The target is the CRISPR type III-B/RAMP module-associated protein Cmr5.

Target sequence: MVQNNLDYFCAEYGMEIAKCAKCKSDETTIQKSLGVLQEDGLFAFILYLESKNDACIKKEIAQLLNKVELTQNANEKNLRKNIQEITRNINDMFLAKDLIEKTLVYARYHAKALKDEEK

Starting nanobody, numbered sequentially rather than by an antibody scheme: QVQLQESGGGLVQPGGSLRLSCTASESISSFFRMGWYRQISGKERELVARIYIGYDKIDYSDSVKGRFTITRDNTKNTVYLQMNSLKRGDTAVYYCNALDLLTRDGDKIWGQGTQVTVSS

The two are predicted to dock like this:
């Protein structure tokens, strides 16, 4: 299992997801998208996000995947095609799924912490 | 200030073999990815092989598949590139690279490079 450095990396992307102004129901949307990823896989996950028109998660995921060079020049608009290419290689798929899953876990925790600070 | 020290380059005849080594000044288990890139004279630096630490993912360029093998030894903080069946087109400066993801921006760390020359 990849170690502590991935936790910091994924947590920062998760924080940006949680802070995005367009994600007012962020904890619930983050939790549901994580569930889809875990139960139904990476391609179902991206289709779910598109059905919710959630630009924040897609943007940060694209930046994450570009940084680790699983994708080149991915963005919110082309993320689905990039995800399709990733799923054609099982090792790429496992890496992407692991990174995205960690990022969403941290995003949910950040979203909860931000709600607590608003009390 | 992580440093990467390459060794093992040199002159070899076509069909020969070389083994490159890249030793890190810190534990390599903390890196996300390590690999080898090369710059053939007059061309841009290109991927040769890389290994994602903690995953079953190794990338090879098409030009080296079946001939080159990347491995690692965590106890020696070293990554190796075994280069077999060398061709004149493999002549290049070979660079070790590590990707460290301590922050969102990440850091690419490069060695100084080692020359591999394939010539009769």
């Amino acid at each position: 299992m990849v170690q502590n450095n991935l936790d910091y990396f994924c947590a920062e992307y998760g924080m940006e997801i949680a802070k995005c102004a367009k994600c007012k129901s962020d904890e619930t949307t983050i939790q549901k998208s994580l569930g889809v990823l875990q139960e139904d896989g990476l391609f179902a996950f991206i289709l779910y996000l598109e059905s919710k028109n959630d630009a924040c998660i897609k943007k940060e995921i694209a930046q994450l995947l570009n940084k680790v060079e699983l994708t080149q020049n991915a963005n919110e608009k082309n993320l689905r095609k990039n995800i399709q290419e990733i799923t054609r290689n099982i090792n790429d798929m496992f890496l992407a799924k692991d990174l995205i899953e960690k990022t969403l876990v941290y995003a949910r925790y950040h979203a909860k912490a931000l709600k607590d600070e608003e009390k | 200030q992580v440093q990467l020290q390459e060794s093992g380059g040199g002159l070899v005849q076509p069909g020969g073999s070389l083994r490159l080594s890249c030793t890190a000044s810190e534990s390599i288990s903390s890196f996300f990815r390590m690999g080898w890139y090369r710059q053939i004279s007059g061309k841009e630096r290109e991927l040769v092989a890389r290994i994602y630490i903690g995953y079953d993912k190794i990338d090879y360029s098409d030009s080296v598949k079946g001939r080159f093998t990347i491995t690692r030894d965590n106890t020696k903080n070293t990554v190796y590139l075994q280069m077999n069946s060398l061709k004149r087109g493999d002549t290049a400066v070979y660079y070790c690279n590590a990707l460290d993801l301590l922050t969102r921006d990440g850091d690419k760390i490069w060695g100084q490079g080692t020359q591999v020359t394939v010539s009769s």

All structures and binding effects described here are computed, not measured.

## Mutant 1: positions 50 and 55

The binder takes two CDR2 edits, R to H at position 50 and Y to V at position 55. R50 forms a salt bridge with target E69, while Y55 lies against target L6, L95 and D98 and hydrogen-bonds to D98. In this variant, predicted recognition of the target is poorer. H50 only grazes E69, V55 has no lasting contact, and binder R33 loses its hydrogen bond to the backbone of target V68. Both replacements are probably too short, though their costs cannot be separated. The starting design remains the parent.

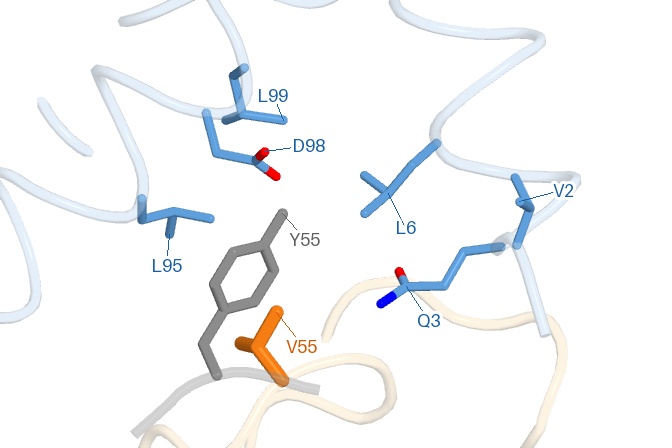
Y to V at position 55, with the old side chain gray, the new one orange, and target residues including L6, L95 and D98 blue. Only one of the repeated predictions is pictured each time, with dashes for its possible hydrogen bonds; the text goes by what most predictions agree on, which may be fewer bonds.

## Mutant 2: position 103

The edit is T to G at position 103 in CDR3, where the threonine just brushes target F9. Predicted binding after this edit remains comparable, and the parent stays. G103 sits lightly against target Y8, F9 and E12, so the threonine side chain seems to contribute little.

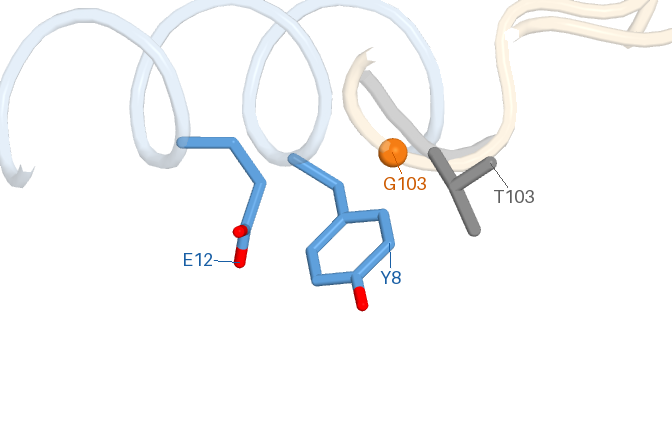
T to G at position 103, near target Y8 and E12.

## Mutant 3: position 32

F to N at position 32 replaces a CDR1 ring that nestles among target L6, V68, L95 and L99. If this edit is applied, binding is expected to drop sharply. The mutant cannot be placed reliably on the target, probably because a small polar amide is a poor substitute for a ring among four aliphatic side chains.

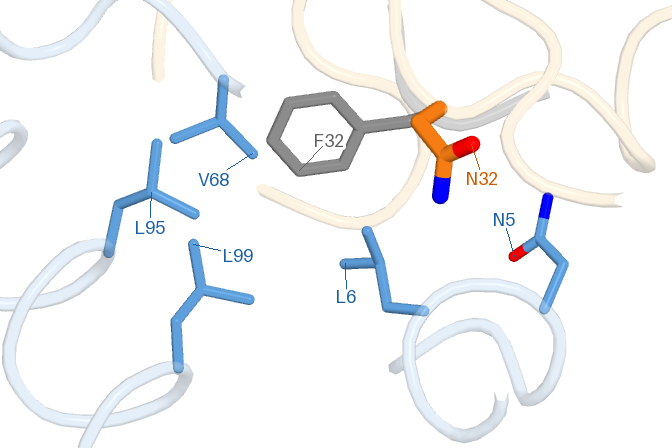
F to N at position 32, with target L6, V68, L95 and L99.

## Mutant 4: position 31

Next door, F to L at position 31 changes a residue that only skims target N5. In the leucine variant, modelled recognition is better, and it becomes the parent. L31 skims N5 just as lightly, and binder K57 stops packing against target D92 while keeping their salt bridge. These contacts do not explain the gain.

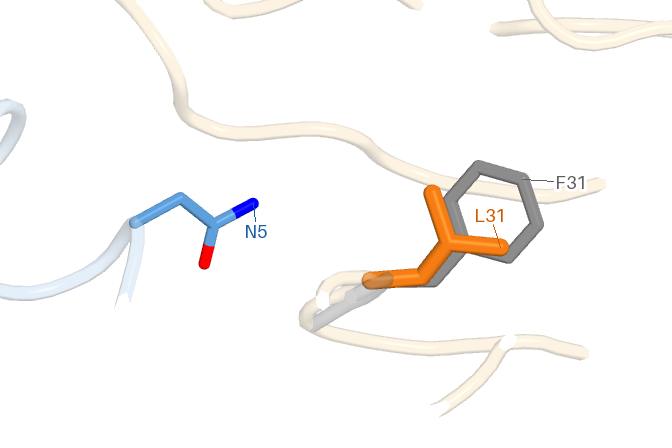
F to L at position 31, beside target N5.

## Mutant 5: positions 52, 56 and 100

The edits are Y to K at position 52, D to Y at position 56 and D to Q at position 100. Y52 rests on target L95, D56 makes a backbone hydrogen bond with target N91, and D100 hydrogen-bonds to target N5. Computed binding deteriorates, so the edits are dropped.

K52 still reaches L95, but Y56 and Q100 find no stable partner. Binder Y55 and K57 lose some packing and R33 loses a hydrogen bond, although R50, L101 and R104 gain packing. A looser CDR2 may be the cause, but no single edit can be blamed.

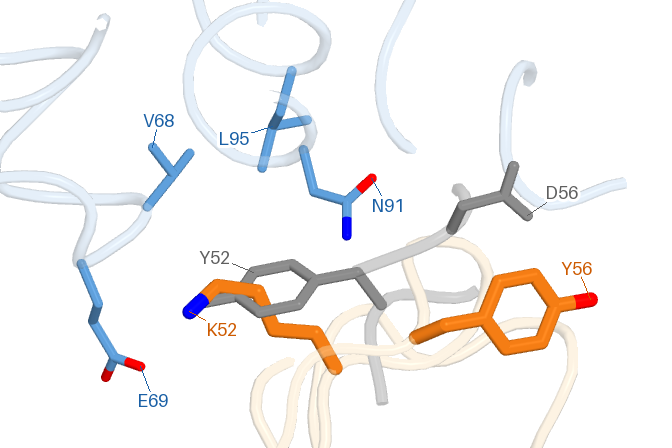
Y to K at position 52 and D to Y at position 56, near target N91 and L95.

## Mutant 6: position 103

T to S at position 103 removes a methyl group from the threonine that brushes target F9. With this edit, binding is predicted to stay flat, and the parent is unchanged. S103 grazes target F9 and E12, while binder Y55 and K57 gain packing on target F94 and D92, respectively. Again the position looks permissive toward small residues.

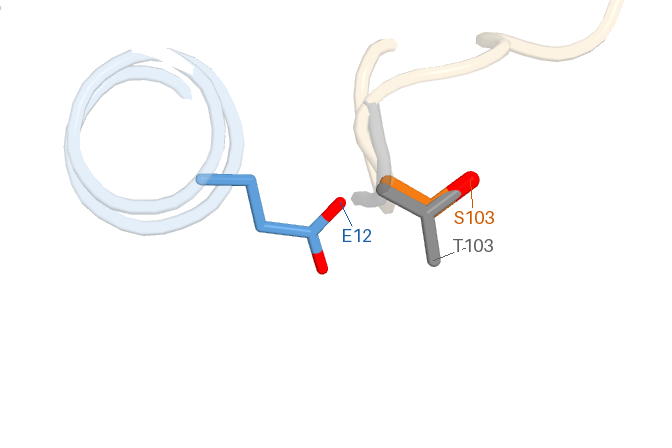
T to S at position 103, beside target E12.

## Mutant 7: positions 55, 100 and 105

This mutant combines Y to V at position 55, D to N at position 100 and D to G at position 105. In the parent, Y55 contacts target L6, L95 and D98, D100 bonds to target N5, and D105 has a backbone hydrogen bond with target K67. Predicted recognition in this variant is far poorer, with no trustworthy bound arrangement. Losing the tyrosine is a plausible cause, as in mutant 1, and the CDR3 edits may add to it.

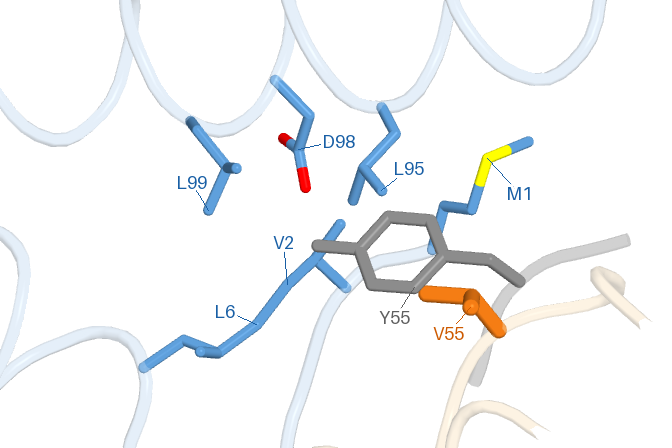
Y to V at position 55, with target L6, L95, D98 and L99.

## Mutant 8: position 52

Y to E at position 52 puts a carboxylate in place of the ring resting on target L95. Modelled binding deteriorates after this edit. E52 makes no persistent contact, and despite some new packing elsewhere, hydrogen bonds are lost from binder D56 to target N91 and from binder R104 to target Y13 and Q63. A short, charged side chain probably cannot cover the leucine as tyrosine does.

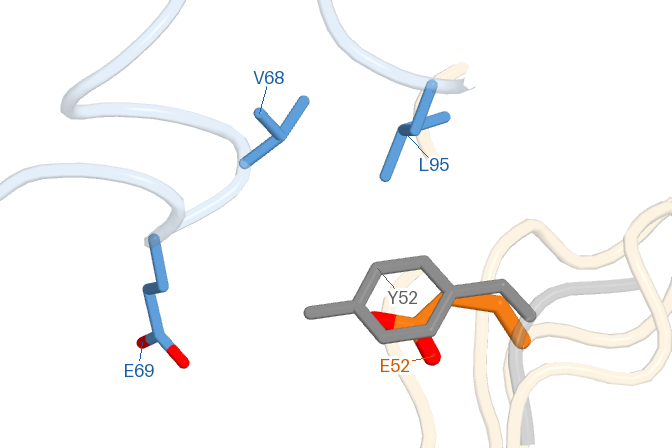
Y to E at position 52, with target V68, E69 and L95.

## Mutant 9: positions 50, 55 and 56

Here CDR2 receives R to Q at position 50, Y to W at position 55 and D to Y at position 56. The old residues supply, in order, a salt bridge to target E69, the ring against target L6, L95 and D98, and the backbone bond with target N91. If all three are applied, expected binding stays level, and none is carried forward.

Q50 lets go of the target and Y56 hardly reaches N91, but W55 keeps both the leucine packing and the hydrogen bond to D98. Tryptophan, another aromatic donor, appears able to stand in for tyrosine, and the R50 salt bridge looks dispensable in this setting.

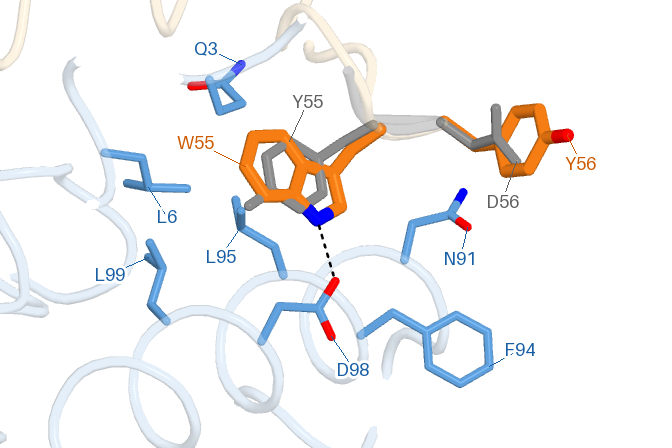
Y to W at position 55 and D to Y at position 56, with target L6, N91, L95 and D98.

## Mutant 10: positions 29, 32 and 57

The edits are S to N at position 29, F to E at position 32 and K to I at position 57. S29 grazes target V2, F32 sits among target L6, V68, L95 and L99, and K57 pairs with target D92 while leaning on L95. In this variant, computed recognition is much poorer, and no dependable complex emerges. Given mutant 3, the likeliest cause is the loss of F32, here with a charge introduced into the hydrophobic patch.

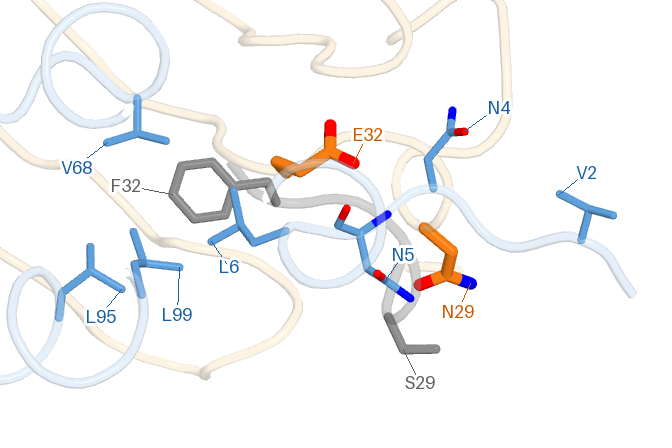
F to E at position 32 and S to N at position 29, with target V2, L6, V68, L95 and L99.

## Mutant 11: position 55

Y to E at position 55 is a lone edit to the ring that covers target L6 and L95 and bonds to target D98. Predicted binding deteriorates severely, leaving the binder's placement uncertain. Glutamate removes the aromatic surface and the hydrogen-bond donor, and its charge probably repels D98.

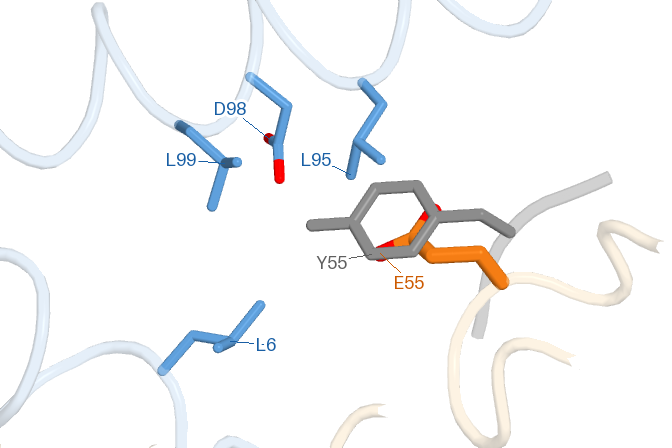
Y to E at position 55, with target L6, L95, D98 and L99.

## Mutant 12: positions 30, 31 and 55

S to P at position 30 and L to I at position 31 accompany Y to D at position 55. S30 has a backbone hydrogen bond with target N5, L31 skims the same residue, and Y55 holds target L6, L95 and D98. If these edits are made, binding is expected to fall steeply. There is no reliable structure to inspect. An acid at 55 could be enough, judging by mutant 11, though proline may also distort CDR1.

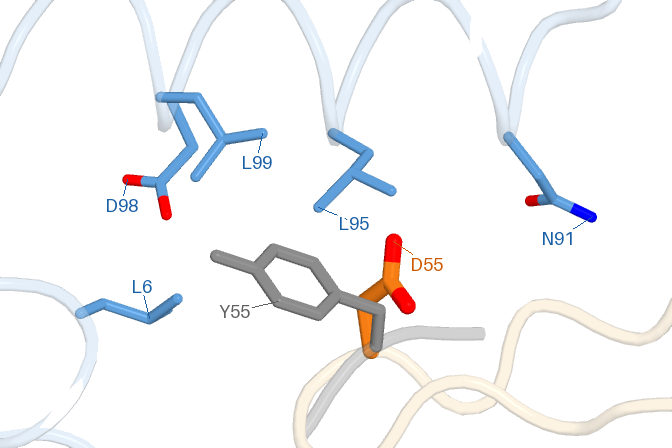
Y to D at position 55, with target L6, L95 and D98.

## Mutant 13: positions 57 and 106

K to I at position 57 returns, now with G to A at position 106. K57 forms a salt bridge with target D92 and leans on target L95, while G106 has no regular partner. In this variant, predicted recognition is far better, and both edits pass into the parent.

I57 packs against target N91, F94 and L95, and A106 just reaches target K67. Binder Y55 gains target F94, binder D59 hydrogen-bonds to N91, and binder L99 meets target V68. In exchange, binder S30 and R33 each lose a hydrogen bond, and F32 slips off target L95. Isoleucine plausibly suits this nonpolar helix face better than lysine, whose exposed salt bridge may be worth little. Alanine could also stiffen CDR3, so the credit belongs to the pair.

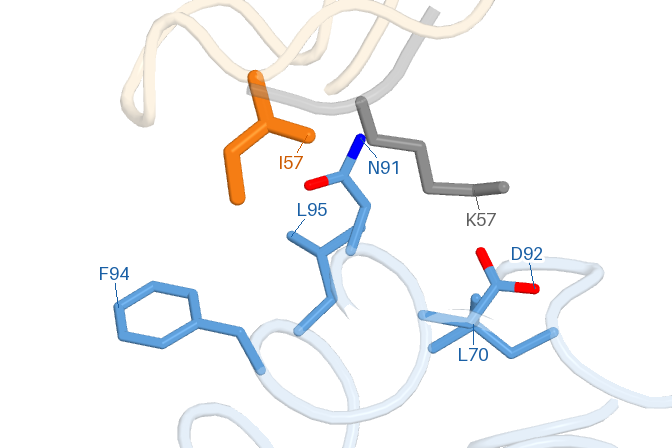
K to I at position 57, with target N91, D92, F94 and L95.

## Mutant 14: positions 55 and 108

The edits are Y to I at position 55 and K to N at position 108. Y55 now touches target L6, F94, L95 and D98, and K108 packs and forms a salt bridge with target E69. Modelled binding after these edits deteriorates, so the parent stands. I55 retains only L95, N108 offers E69 a neutral hydrogen bond, and binder F32 regains L95. Hydrophobicity alone seems insufficient at 55, although the lost charge pair may matter too.

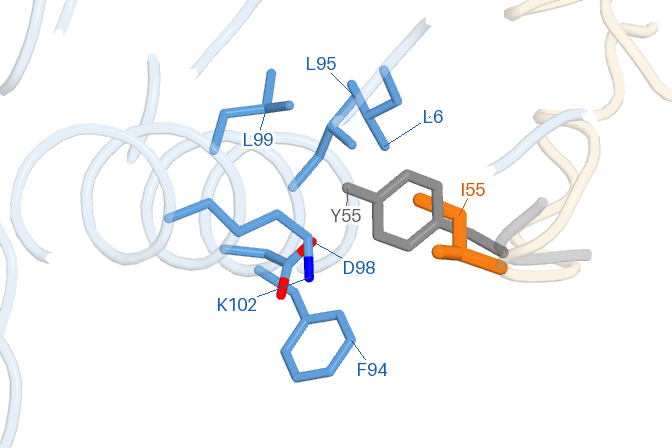
Y to I at position 55, with target L6, F94, L95 and D98.

## Mutant 15: positions 54, 100 and 103

This mutant carries G to E at position 54, D to K at position 100 and T to G at position 103. In the current parent, G54 has no stable contact, D100 only grazes target N5, and T103 lies against target Y8 and E12. If these edits are applied, binding is predicted to go up, and the mutant becomes the parent.

E54 hydrogen-bonds to target N4, while K100 and G103 touch the target only lightly. Binder S30 recovers its backbone bond with N5, and binder R104 and K108 shed some packing. The new bond may help, as may a more positive CDR3 facing an acidic surface, but the contributions are not isolated.

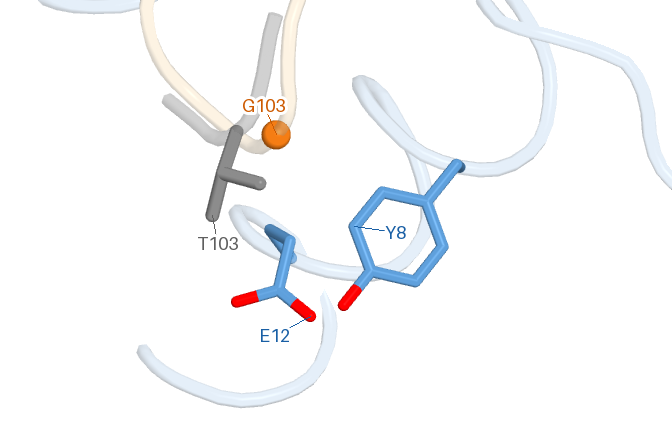
T to G at position 103, alongside target Y8 and E12.

## Mutant 16: position 104

R to K at position 104 alters a well-connected CDR3 residue. On the target, the arginine lies across E12 and Y13, makes a backbone hydrogen bond with Y13, pairs with E60 and bonds to Q63. In the lysine variant, computed recognition is intact, and the parent keeps arginine. K104 loses Q63 but preserves the rest and adds packing on target E16, suggesting that a long cation is what counts.

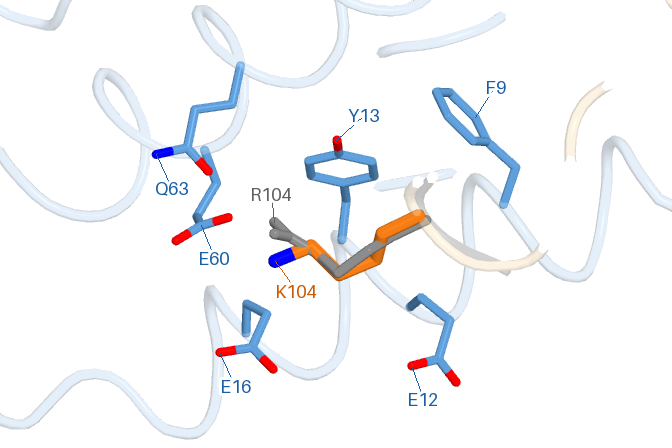
R to K at position 104, with target E12, Y13, E16, E60 and Q63.

## Mutant 17: positions 32, 55 and 59

The edits are F to R at position 32, Y to N at position 55 and D to L at position 59. F32 contacts target L6, V68 and L99, Y55 spans target L6, F94, L95 and D98, and D59 bonds to target N91 near the like charge of target D92. Predicted binding deteriorates greatly, and the complex has no well-defined geometry. Removing both rings probably overwhelms any benefit from relieving that repulsion.

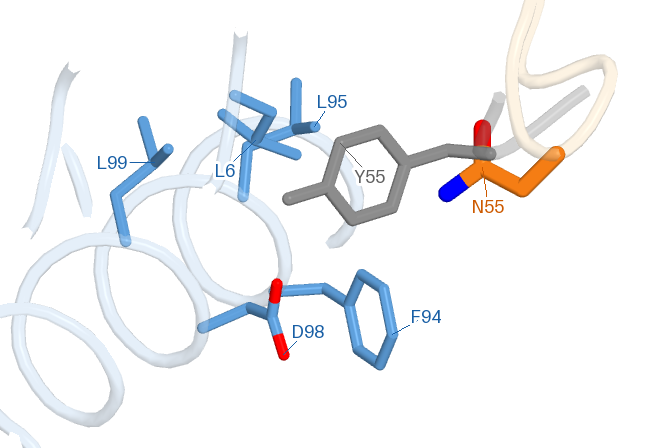
Y to N at position 55, with the variant laid onto the parent's pose beside target L6, F94, L95 and D98.

## Mutant 18: positions 104 and 105

R to E at position 104 and D to S at position 105 replace the salt-bridge partners of target E60 and K67, respectively. With both applied, binding is expected to go down, and neither is kept. E104 still lies on target E12 and Y13 and keeps the backbone bond, but it brings negative charge close to target E12 and E16. S105 merely brushes target F9 and K67. Lost charge complementarity is the likely reason.

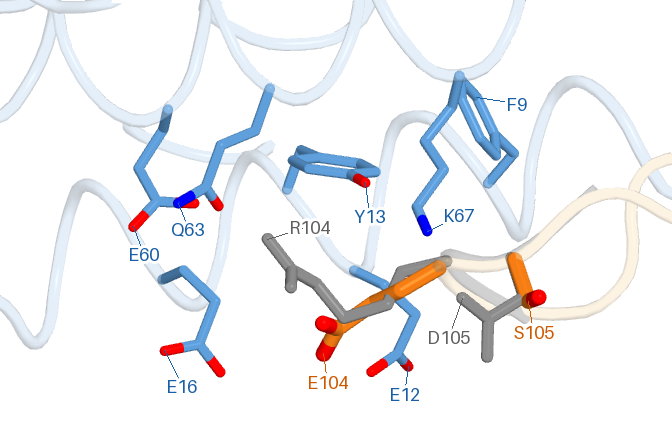
R to E at position 104 and D to S at position 105, with target E12, Y13, E16, E60 and K67.

## What the predictions favor

The best design is mutant 15, predicted to bind far better than the start. It carries the new residues L31, E54, I57, K100, G103 and A106.

Final sequence: QVQLQESGGGLVQPGGSLRLSCTASESISSLFRMGWYRQISGKERELVARIYIEYDIIDYSDSVKGRFTITRDNTKNTVYLQMNSLKRGDTAVYYCNALKLLGRDADKIWGQGTQVTVSS

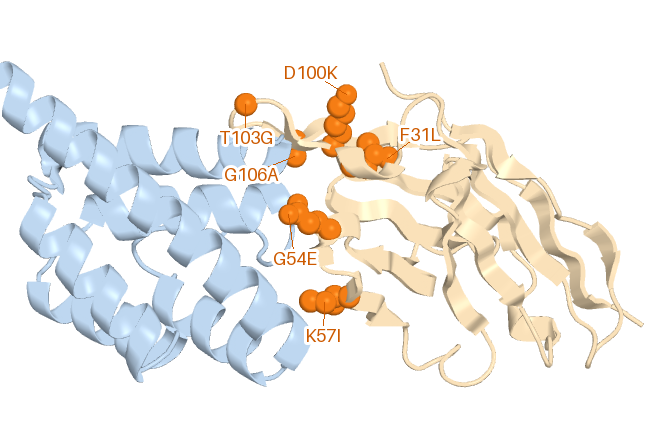
The final complex, with the target pale blue, the binder pale orange and side chains that differ from the start as orange spheres.

Above all, the predictions favor aromatic cover for the target's hydrophobic surface of L6, V68, F94, L95 and L99. On the binder, that means phenylalanine at 32, tyrosine at 52, and a ring at 55 that can donate a hydrogen bond to target D98, either tyrosine or apparently tryptophan. Isoleucine at 57 extends this cover and is favored together with alanine at 106.

Around that core, the models prefer complementary charges: arginine or lysine at binder 104 for target E60, and probably aspartate at 105 for target K67 and lysine at 108 for target E69. Binder L31 helps for no evident reason, and E54, K100 and G103 help as a set, while position 103 alone tolerates small residues.

The predictions argue against polar or charged replacements at binder 32, nonaromatic residues and especially acids at 55, glutamate at 52, and probably a negative charge at 104.